Mutating an antibody Fv against a glutaredoxin domain-containing protein

The target is a glutaredoxin domain-containing protein from Rhabditomorpha: MKLIALFSLATIAMVSGASTKDTKEDEMAARISSDIHSHKVIMYSKTYCPYSKKLKKLLNIYSINDLKVIELDRQKEMKGMQNILKRMTGRSTVPQLFIDGEFVGGHDETRAIEDRGELRKMLERARAL

The starting Fv has a heavy chain (HC) and a light chain (LC), each numbered sequentially: VH: EVQLVESGGGLVQPGGSLKLSCAASGFTFSDYNMNWVRQAPGKGLEWVARILSTSFYVDTYYADSVKDRFTISRDDSKNTAYLQMNNLKTEDTAVYYCARNSRRYRHSDDYWGQGTLVTVSS VL: QTVVTQEPSLTVSPGGTVTLTCGSSTGAGIYFFSVNWVQQKPGQAPRGLIGSTVNRLSGTPARFSGSLLGGKAALTLSGVQPEDEAEYYCLLVSRSSAVFGGGTKLTVL

Predicted structure:
């Protein structure tokens, strides 16, 4: 009687305590990875960030047919999402742009690519135009 | 419905050449990226090459093991992808599969052919 | 040079649950690449199961799910059927490359 109850409690406690934090973080990371590789162009942004606004204006030069913008400041899990992005890209700031599943950078890097005449080619290879 | 049929495999001596074909049907071939993947007898899968669906310039990518010896190409008017294999080595012996990338989940092969066997032996 | 690691073999009873894992030698690669899963039954051509880490491809049974788990990609089979006995490959994919793992042989006993 007591031995069976102890086994049941210990099993439940171990699963509940060990998996809850890791499961939530893993689910967030899987969603971010899926979004990055399921959309032709995706940008992580904050609504008030001047460089995020500049990057949106730059991208608006093109008629991008699958652009997803994630406003981190409107996400319940903002800090968790930024931590995952930092592990992926080494960056804790916004904007962060991905084209065809590949990290491009923020505004300055994307502007440099545009100034070299290469952004259109990247968008075409992604079938985003 | 979607079908990919590989052909052109066979026996070839080391240093020889073969050209594989992948005939596609049941979808708009020009819209899809295509891959070649190989499997040596009793071994796992190995990616070989990718060709993108871009119409204005050639975008091709290769595994390091075949770079400079193999050339992937496509003819959208014939709904066919190709793998030109030159300077073949015994380690190139494998079943060669062609596969279609999904448009929704990019870089994910959603349909595969049945494969064609290439044997490189003296 | 990225190395992709899978369990060489796993065994599960019919109706059971099993999780296959897929690790990258660079850890961060699991987040940076798209992770795909491919099934190959003996004597058959490969079949795509999971794309973009979590998304079931056309025709993939609902008992298959893709996820991330403890810094690795995972393929979970819930309610395993005898016909799920196969080799399962994960691969890390970008536009310019793909790297397969060594495959996991799943035995259903």
């Amino acid at each position: 009687m007591k031995l069976i109850a102890l086994f049941s409690l210990a099993t439940i406690a171990m699963v509940s305590g060990a998996s809850t934090k890791d499961t939530k973080e893993d689910e967030m990371a899987a969603r971010i990875s899926s979004d990055i590789h399921s959309h032709k162009v995706i940008m992580y942004s904050k609504t008030y960030c001047p460089y995020s606004k500049k990057l949106k204006k730059l991208l608006n030069i093109y008629s991008i047919n699958d652009l997803k913008v994630i406003e981190l400041d409107r996400q319940k899990e903002m800090k968790g999402m930024q931590n995952i992005l930092k592990r992926m890209t080494g960056r804790s700031t916004v904007p962060q742009l991905f084209i065809d599943g590949e990290f491009v950078g923020g505004h300055d890097e994307t502007r440099a690519i545009e100034d070299r005449g290469e952004l259109r080619k990247m968008l075409e290879r992604a079938r985003a135009l | 419905e979607v079908q990919l049929v590989e052909s052109g495999g066979g026996l070839v001596q080391p240093g020889g050449s073969l050209k594989l074909s992948c005939a596609a049907s049941g979808f708009t071939f020009s819209d899809y990226n295509m891959n070649w993947v190989r499997q040596a007898p009793g071994k796992g899968l190995e990616w070989v090459a990718r060709i993108l669906s871009t119409s204005f310039y050639v975008d091709t990518y290769y595994a390091d093991s075949v770079k400079d010896r193999f050339t992937i190409s496509r003819d959208d008017s014939k709904n066919t992808a190709y793998l030109q294999m030159n300077n073949l080595k015994t380690e190139d012996t494998a079943v060669y599969y062609c596969a279609r990338n999904s448009r929704r989940y990019r870089h994910s092969d959603d349909y595969w052919g049945q494969g064609t066997l290439v044997t490189v032996s003296s | 040079q990225t190395v992709v690691t899978q369990e060489p073999s796993l065994t599960v009873s019919p109706g059971g649950t099993v999780t296959l894992t897929c690790g990258s030698s660079t850890g961060a690669g699991i987040y940076f690449f798209s992770v795909n899963w491919v099934q190959q039954k003996p004597g058959q051509a490969p079949r795509g199961l999971i794309g973009s880490t979590v998304n079931r491809l056309s025709g993939t049974p609902a008992r298959f799910s893709g996820s991330l788990l403890g810094g690795k990609a995972a393929l979970t089979l819930s309610g395993v059927q005898p016909e799920d006995e196969a080799e399962y490959y994960c691969l890390l994919v970008s536009r310019s490359s793909a790297v397969f793992g060594g495959g996991t042989k799943l035995t259903v006993l």

All structures and binding changes described here are computed predictions, not measurements.

The first mutant combines HC Tyr57 to Glu with LC Ser52 to Thr. In the starting parent, the tyrosine hydrogen-bonds to target Glu124 and rests against target Arg125, while the serine touches target His37 and bonds to its backbone. Against the target, this mutant is predicted to perform on par with the parent, which is retained. The glutamate finds no stable partner, and the threonine still touches the histidine but loses the bond. The contacts do not explain why these losses are tolerated.

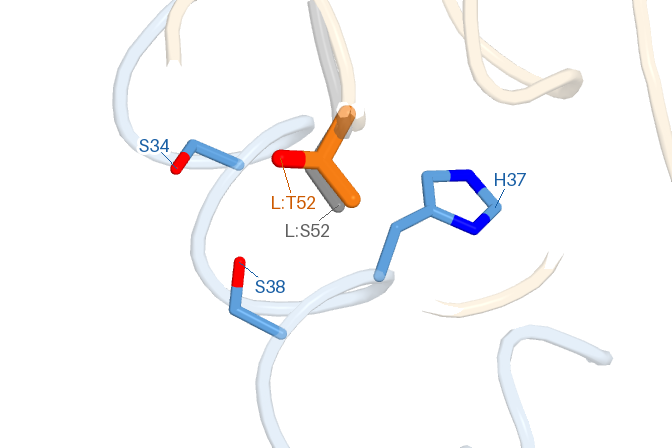
LC Ser52 to Thr near target Ser34, His37 and Ser38, with the old side chain gray, the new one orange and target residues blue. Throughout, dashed lines are the polar contacts of just the one model drawn; some don't hold up in repeat predictions, and the text doesn't count them.

LC Thr53 to Ala removes a CDR-L2 hydroxyl that hydrogen-bonds to target Ser33. Under this mutation, predicted affinity moves downward, and the parent stays. The mutant cannot be placed reliably on the target, so the missing bond is only a plausible cause.

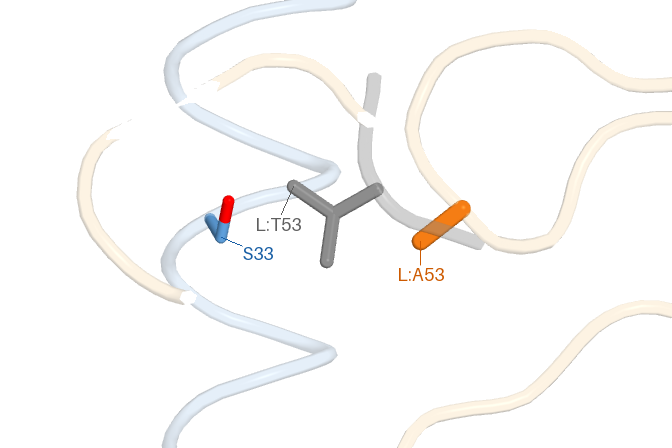
LC Thr53 to Ala beside target Ser33.

HC Tyr57 to Leu replaces the ring that meets target Glu124 and Arg125 with a branched aliphatic group. Predicted binding is diminished, and the tyrosine is kept. No dependable model of the complex emerges. Leucine may suit these charged neighbors poorly, although the earlier glutamate mutant suggests that the ring is not always essential.

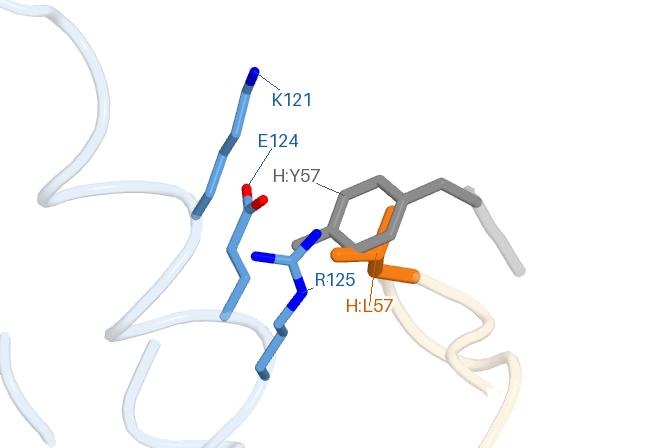
HC Tyr57 to Leu, laid onto the parent's pose, with target Lys121, Glu124 and Arg125.

HC Arg106 to Glu reverses the charge of a CDR-H3 residue that lies against target Lys40 and forms a salt bridge with target Asp100. With the parent as the baseline, the mutation lowers predicted affinity and is dropped. The mutant's pose is uncertain, but a carboxylate would probably repel the aspartate that arginine attracts.

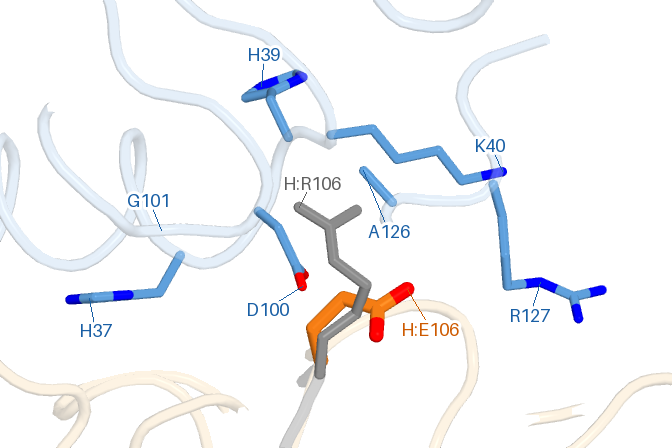
HC Arg106 to Glu among target residues including His37, Lys40 and Asp100.

HC Leu52 to Val shortens a CDR-H2 side chain that only grazes target Arg125. This mutation leaves predicted binding about as it is, and the parent stands. Valine makes the same marginal contact, which may explain the indifference, though hydrogen bonds rearrange elsewhere.

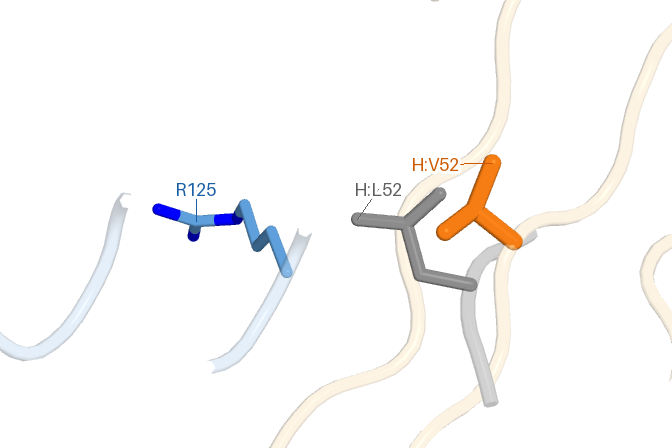
HC Leu52 to Val near target Arg125.

LC Tyr31 to Leu alters a CDR-L1 residue that contacts target Ala29 and Met88 and hydrogen-bonds to target Arg87. The mutant is predicted to perform better than the parent and takes its place. The Fv shifts, with leucine retaining only the methionine contact, and LC Ser34 loses its backbone bond to target His37. A compact hydrophobic group may fit beside the nonpolar methionine more easily than a long phenol.

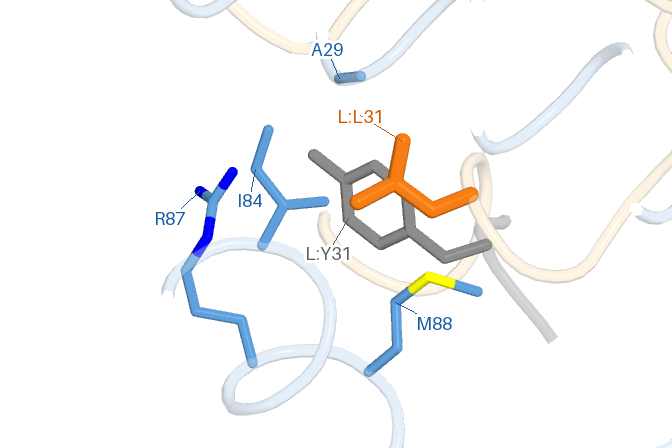
LC Tyr31 to Leu with target Ala29, Ile84, Arg87 and Met88.

HC Asp109 to Ile removes a charge from CDR-H3 at a position with no persistent target contact. Predicted affinity moves upward, and this mutant becomes the parent. Isoleucine has no stable partner on the target either, but the pose changes: HC His107 gains a hydrogen bond to target His37, and LC Ser52 settles against target Ser34. The benefit is probably indirect, perhaps through the shape of the loop.

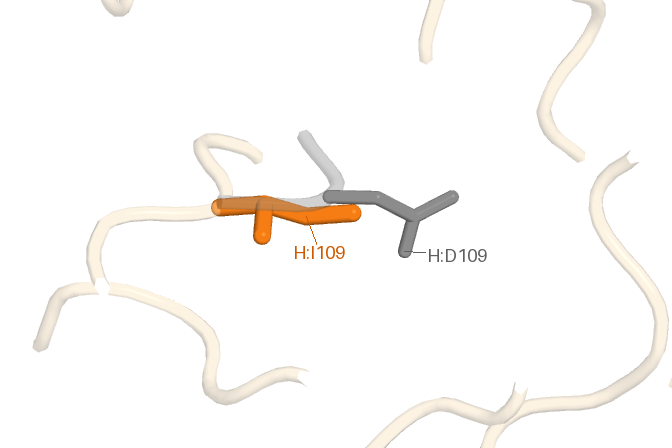
HC Asp109 to Ile, with no target residue near enough to draw.

HC Thr54 to Gln lengthens a side chain that brushes target Arg127. Predicted binding is greatly diminished, and the mutation is discarded. Glutamine remains at the margin, but that arginine loses its packing with HC Leu52 and Ser55 and trades a salt bridge with HC Asp59 for one with HC Asp31. The β-branched threonine may help shape CDR-H2, though the contacts alone do not account for so large a loss.

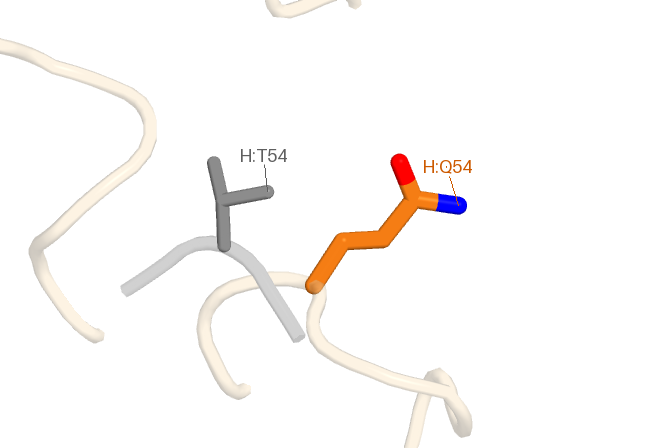
HC Thr54 to Gln, with no target residue within drawing range.

LC Ser52 to Gly deletes a side chain that now touches target Ser34 and hydrogen-bonds to target Ser38, while its backbone bonds to target Ser34. Relative to the parent, this lowers predicted affinity, so serine stays. The pose shifts, and glycine scarcely reaches target Ser34. Since threonine is tolerated in the earlier double mutant, a small hydroxyl-bearing residue may be what suits this site.

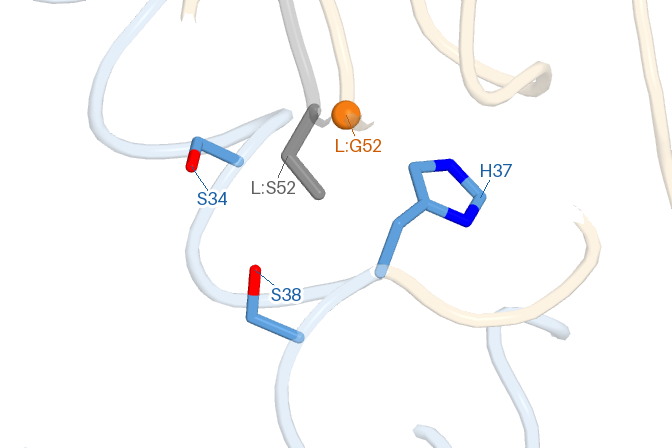
LC Ser52 to Gly with target Ser34, His37 and Ser38.

LC Ser34 to Thr adds a methyl group to a residue lying against target His37. The mutation weakens predicted binding and is not kept. Threonine holds the same contact, but the Fv moves and LC Arg95 comes close to the likewise positive target Arg127. There may be too little room beside the histidine for a branched side chain.

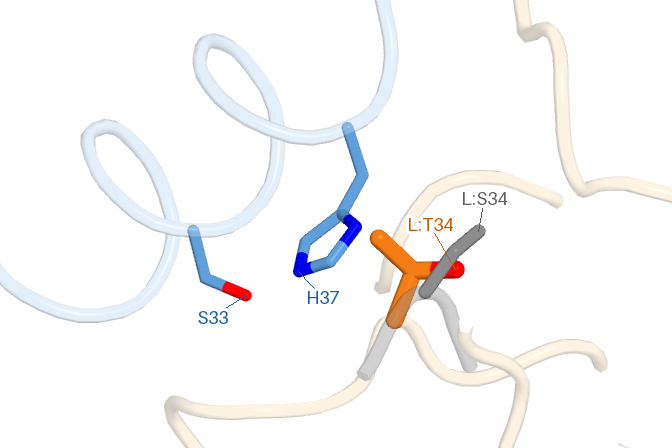
LC Ser34 to Thr beside target Ser33 and His37.

LC Phe33 to Asn puts a small polar group on a residue whose backbone hydrogen-bonds to target Ser33. This mutant is predicted to perform worse than the parent and is set aside. In the shifted pose the bond is gone, and asparagine only skims target Ser33 and His37. The ring may serve to hold the CDR-L1 backbone in position.

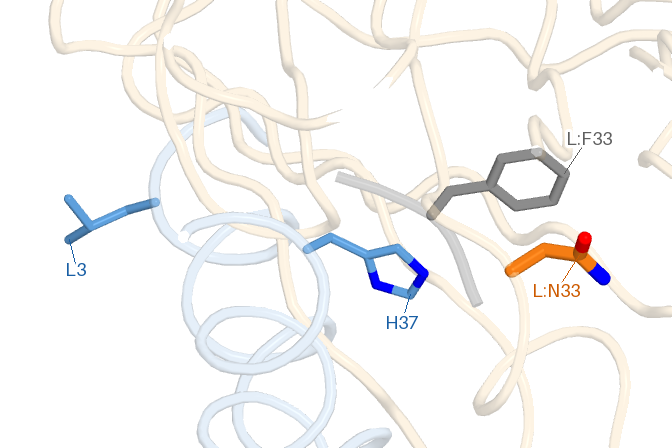
LC Phe33 to Asn with target Leu3 and His37.

HC Tyr57 to Asn changes a residue that, in this parent, lies across target Glu124 and Arg125, hydrogen-bonds to that glutamate and bonds through its backbone to target Arg127. Predicted affinity moves sharply downward, and the parent is retained. Asparagine makes no lasting contact, the pose shifts, and HC Leu52, Ser53 and Ser55 lose contacts with target Arg127. Tyrosine probably helps seat CDR-H2. The tolerated glutamate has a different parent and an accompanying mutation, so this dependence may vary with context.

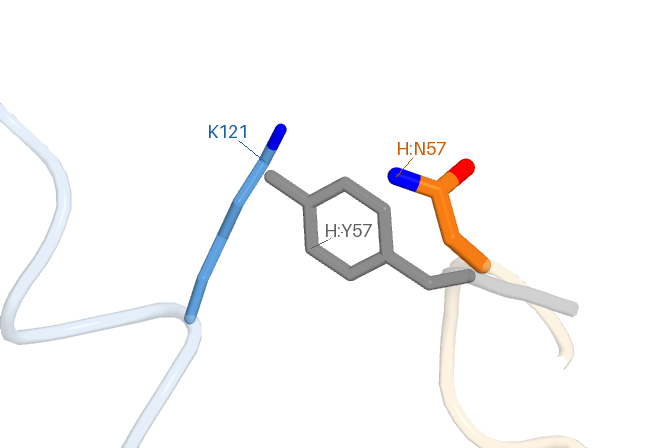
HC Tyr57 to Asn near target Lys121, with the parent laid onto the new pose.

HC Asn33 to Arg places a long, positive side chain at a CDR-H1 position that has no stable target contact. Predicted binding is enhanced, and the mutant becomes the parent. The arginine forms a salt bridge with target Asp100, which also gains a hydrogen bond from HC His107. Target Arg127 exchanges contacts with HC Leu52 and Asp59 for ones with HC Ser30 and Asp31. The likely advantage is that arginine has both the reach and the charge to engage the target aspartate.

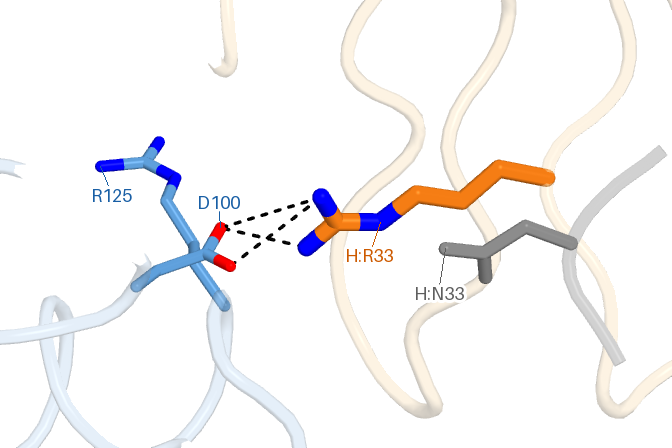
HC Asn33 to Arg with target Asp100 and Arg125.

HC His107 to Tyr is paired with LC Phe32 to Gly. The histidine packs against and hydrogen-bonds to target His37 and Asp100, while the phenylalanine touches target Met88 and bonds through its backbone to target His37. Together the mutations weaken predicted binding, and neither is kept. Tyrosine holds target Asp100 but loses target His37, and glycine makes no consistent contact. Either loss could be responsible.

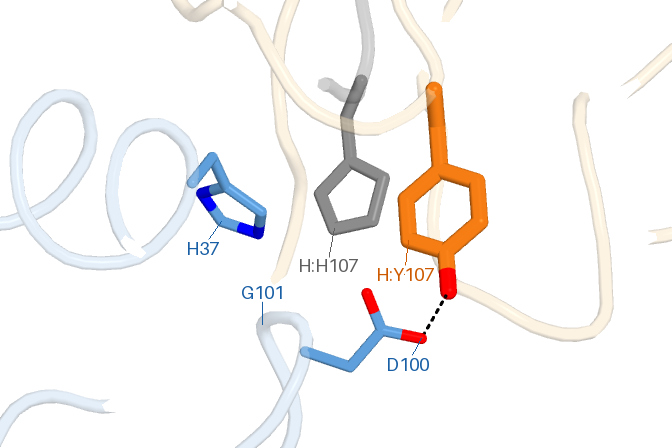
HC His107 to Tyr with target His37, Asp100 and Gly101.

LC Phe32 to Leu is paired with LC Val54 to Ile. The phenylalanine again starts in contact with target His37 and Met88, and the valine only just reaches target Ala30 and Ser34. With the parent as the baseline, the pair raises predicted affinity and is carried forward. Leucine preserves the phenylalanine's contacts, while isoleucine packs against target Arg31 and Ser34. The added packing may contribute, but neither mutation is tested alone.

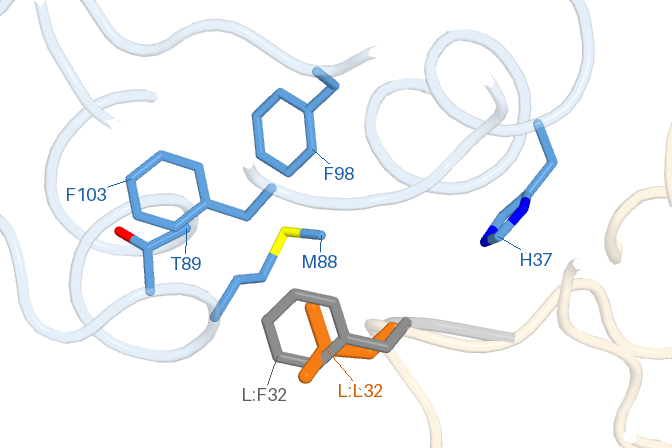
LC Phe32 to Leu with target His37, Met88, Thr89, Phe98 and Phe103.

The best design overall carries HC Asn33 to Arg, HC Asp109 to Ile, LC Tyr31 to Leu, LC Phe32 to Leu and LC Val54 to Ile. It has a confidently modelled interface and is predicted to bind far better than the starting Fv. Its sequence is: VH: EVQLVESGGGLVQPGGSLKLSCAASGFTFSDYRMNWVRQAPGKGLEWVARILSTSFYVDTYYADSVKDRFTISRDDSKNTAYLQMNNLKTEDTAVYYCARNSRRYRHSIDYWGQGTLVTVSS VL: QTVVTQEPSLTVSPGGTVTLTCGSSTGAGILLFSVNWVQQKPGQAPRGLIGSTINRLSGTPARFSGSLLGGKAALTLSGVQPEDEAEYYCLLVSRSSAVFGGGTKLTVL

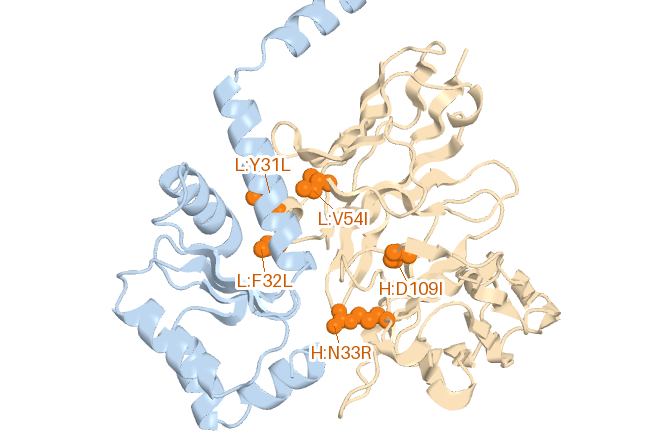
The final complex, with the target pale blue, the binder pale orange and side chains that differ from the start as orange spheres.

The predictions favor a binder that surrounds target Asp100 with positive charge and hydrogen bonds, supplied here by HC Arg33, Arg106 and His107 and LC Arg95. They favor tyrosine at HC 57 against target Glu124 and Arg125, with HC Asp59 and Asp31 pairing with target Arg125 and Arg127, respectively. Leucines at LC 31 and 32 suit target Met88, and isoleucine at LC 54 reaches the helix bearing target Arg31, although the latter two are supported only as a pair. Along target Ser33 to Ser38, small hydroxyl-bearing residues are preferred at LC 34, 52 and 53. Threonine at HC 54, isoleucine at HC 109 and phenylalanine at LC 33 are also favored, possibly for their effects on loop shape.

The predictions disfavor an acid at HC 106, leucine or asparagine at HC 57, glutamine at HC 54, asparagine at LC 33, branching at LC 34, and trimming away the hydroxyl at LC 52 or 53.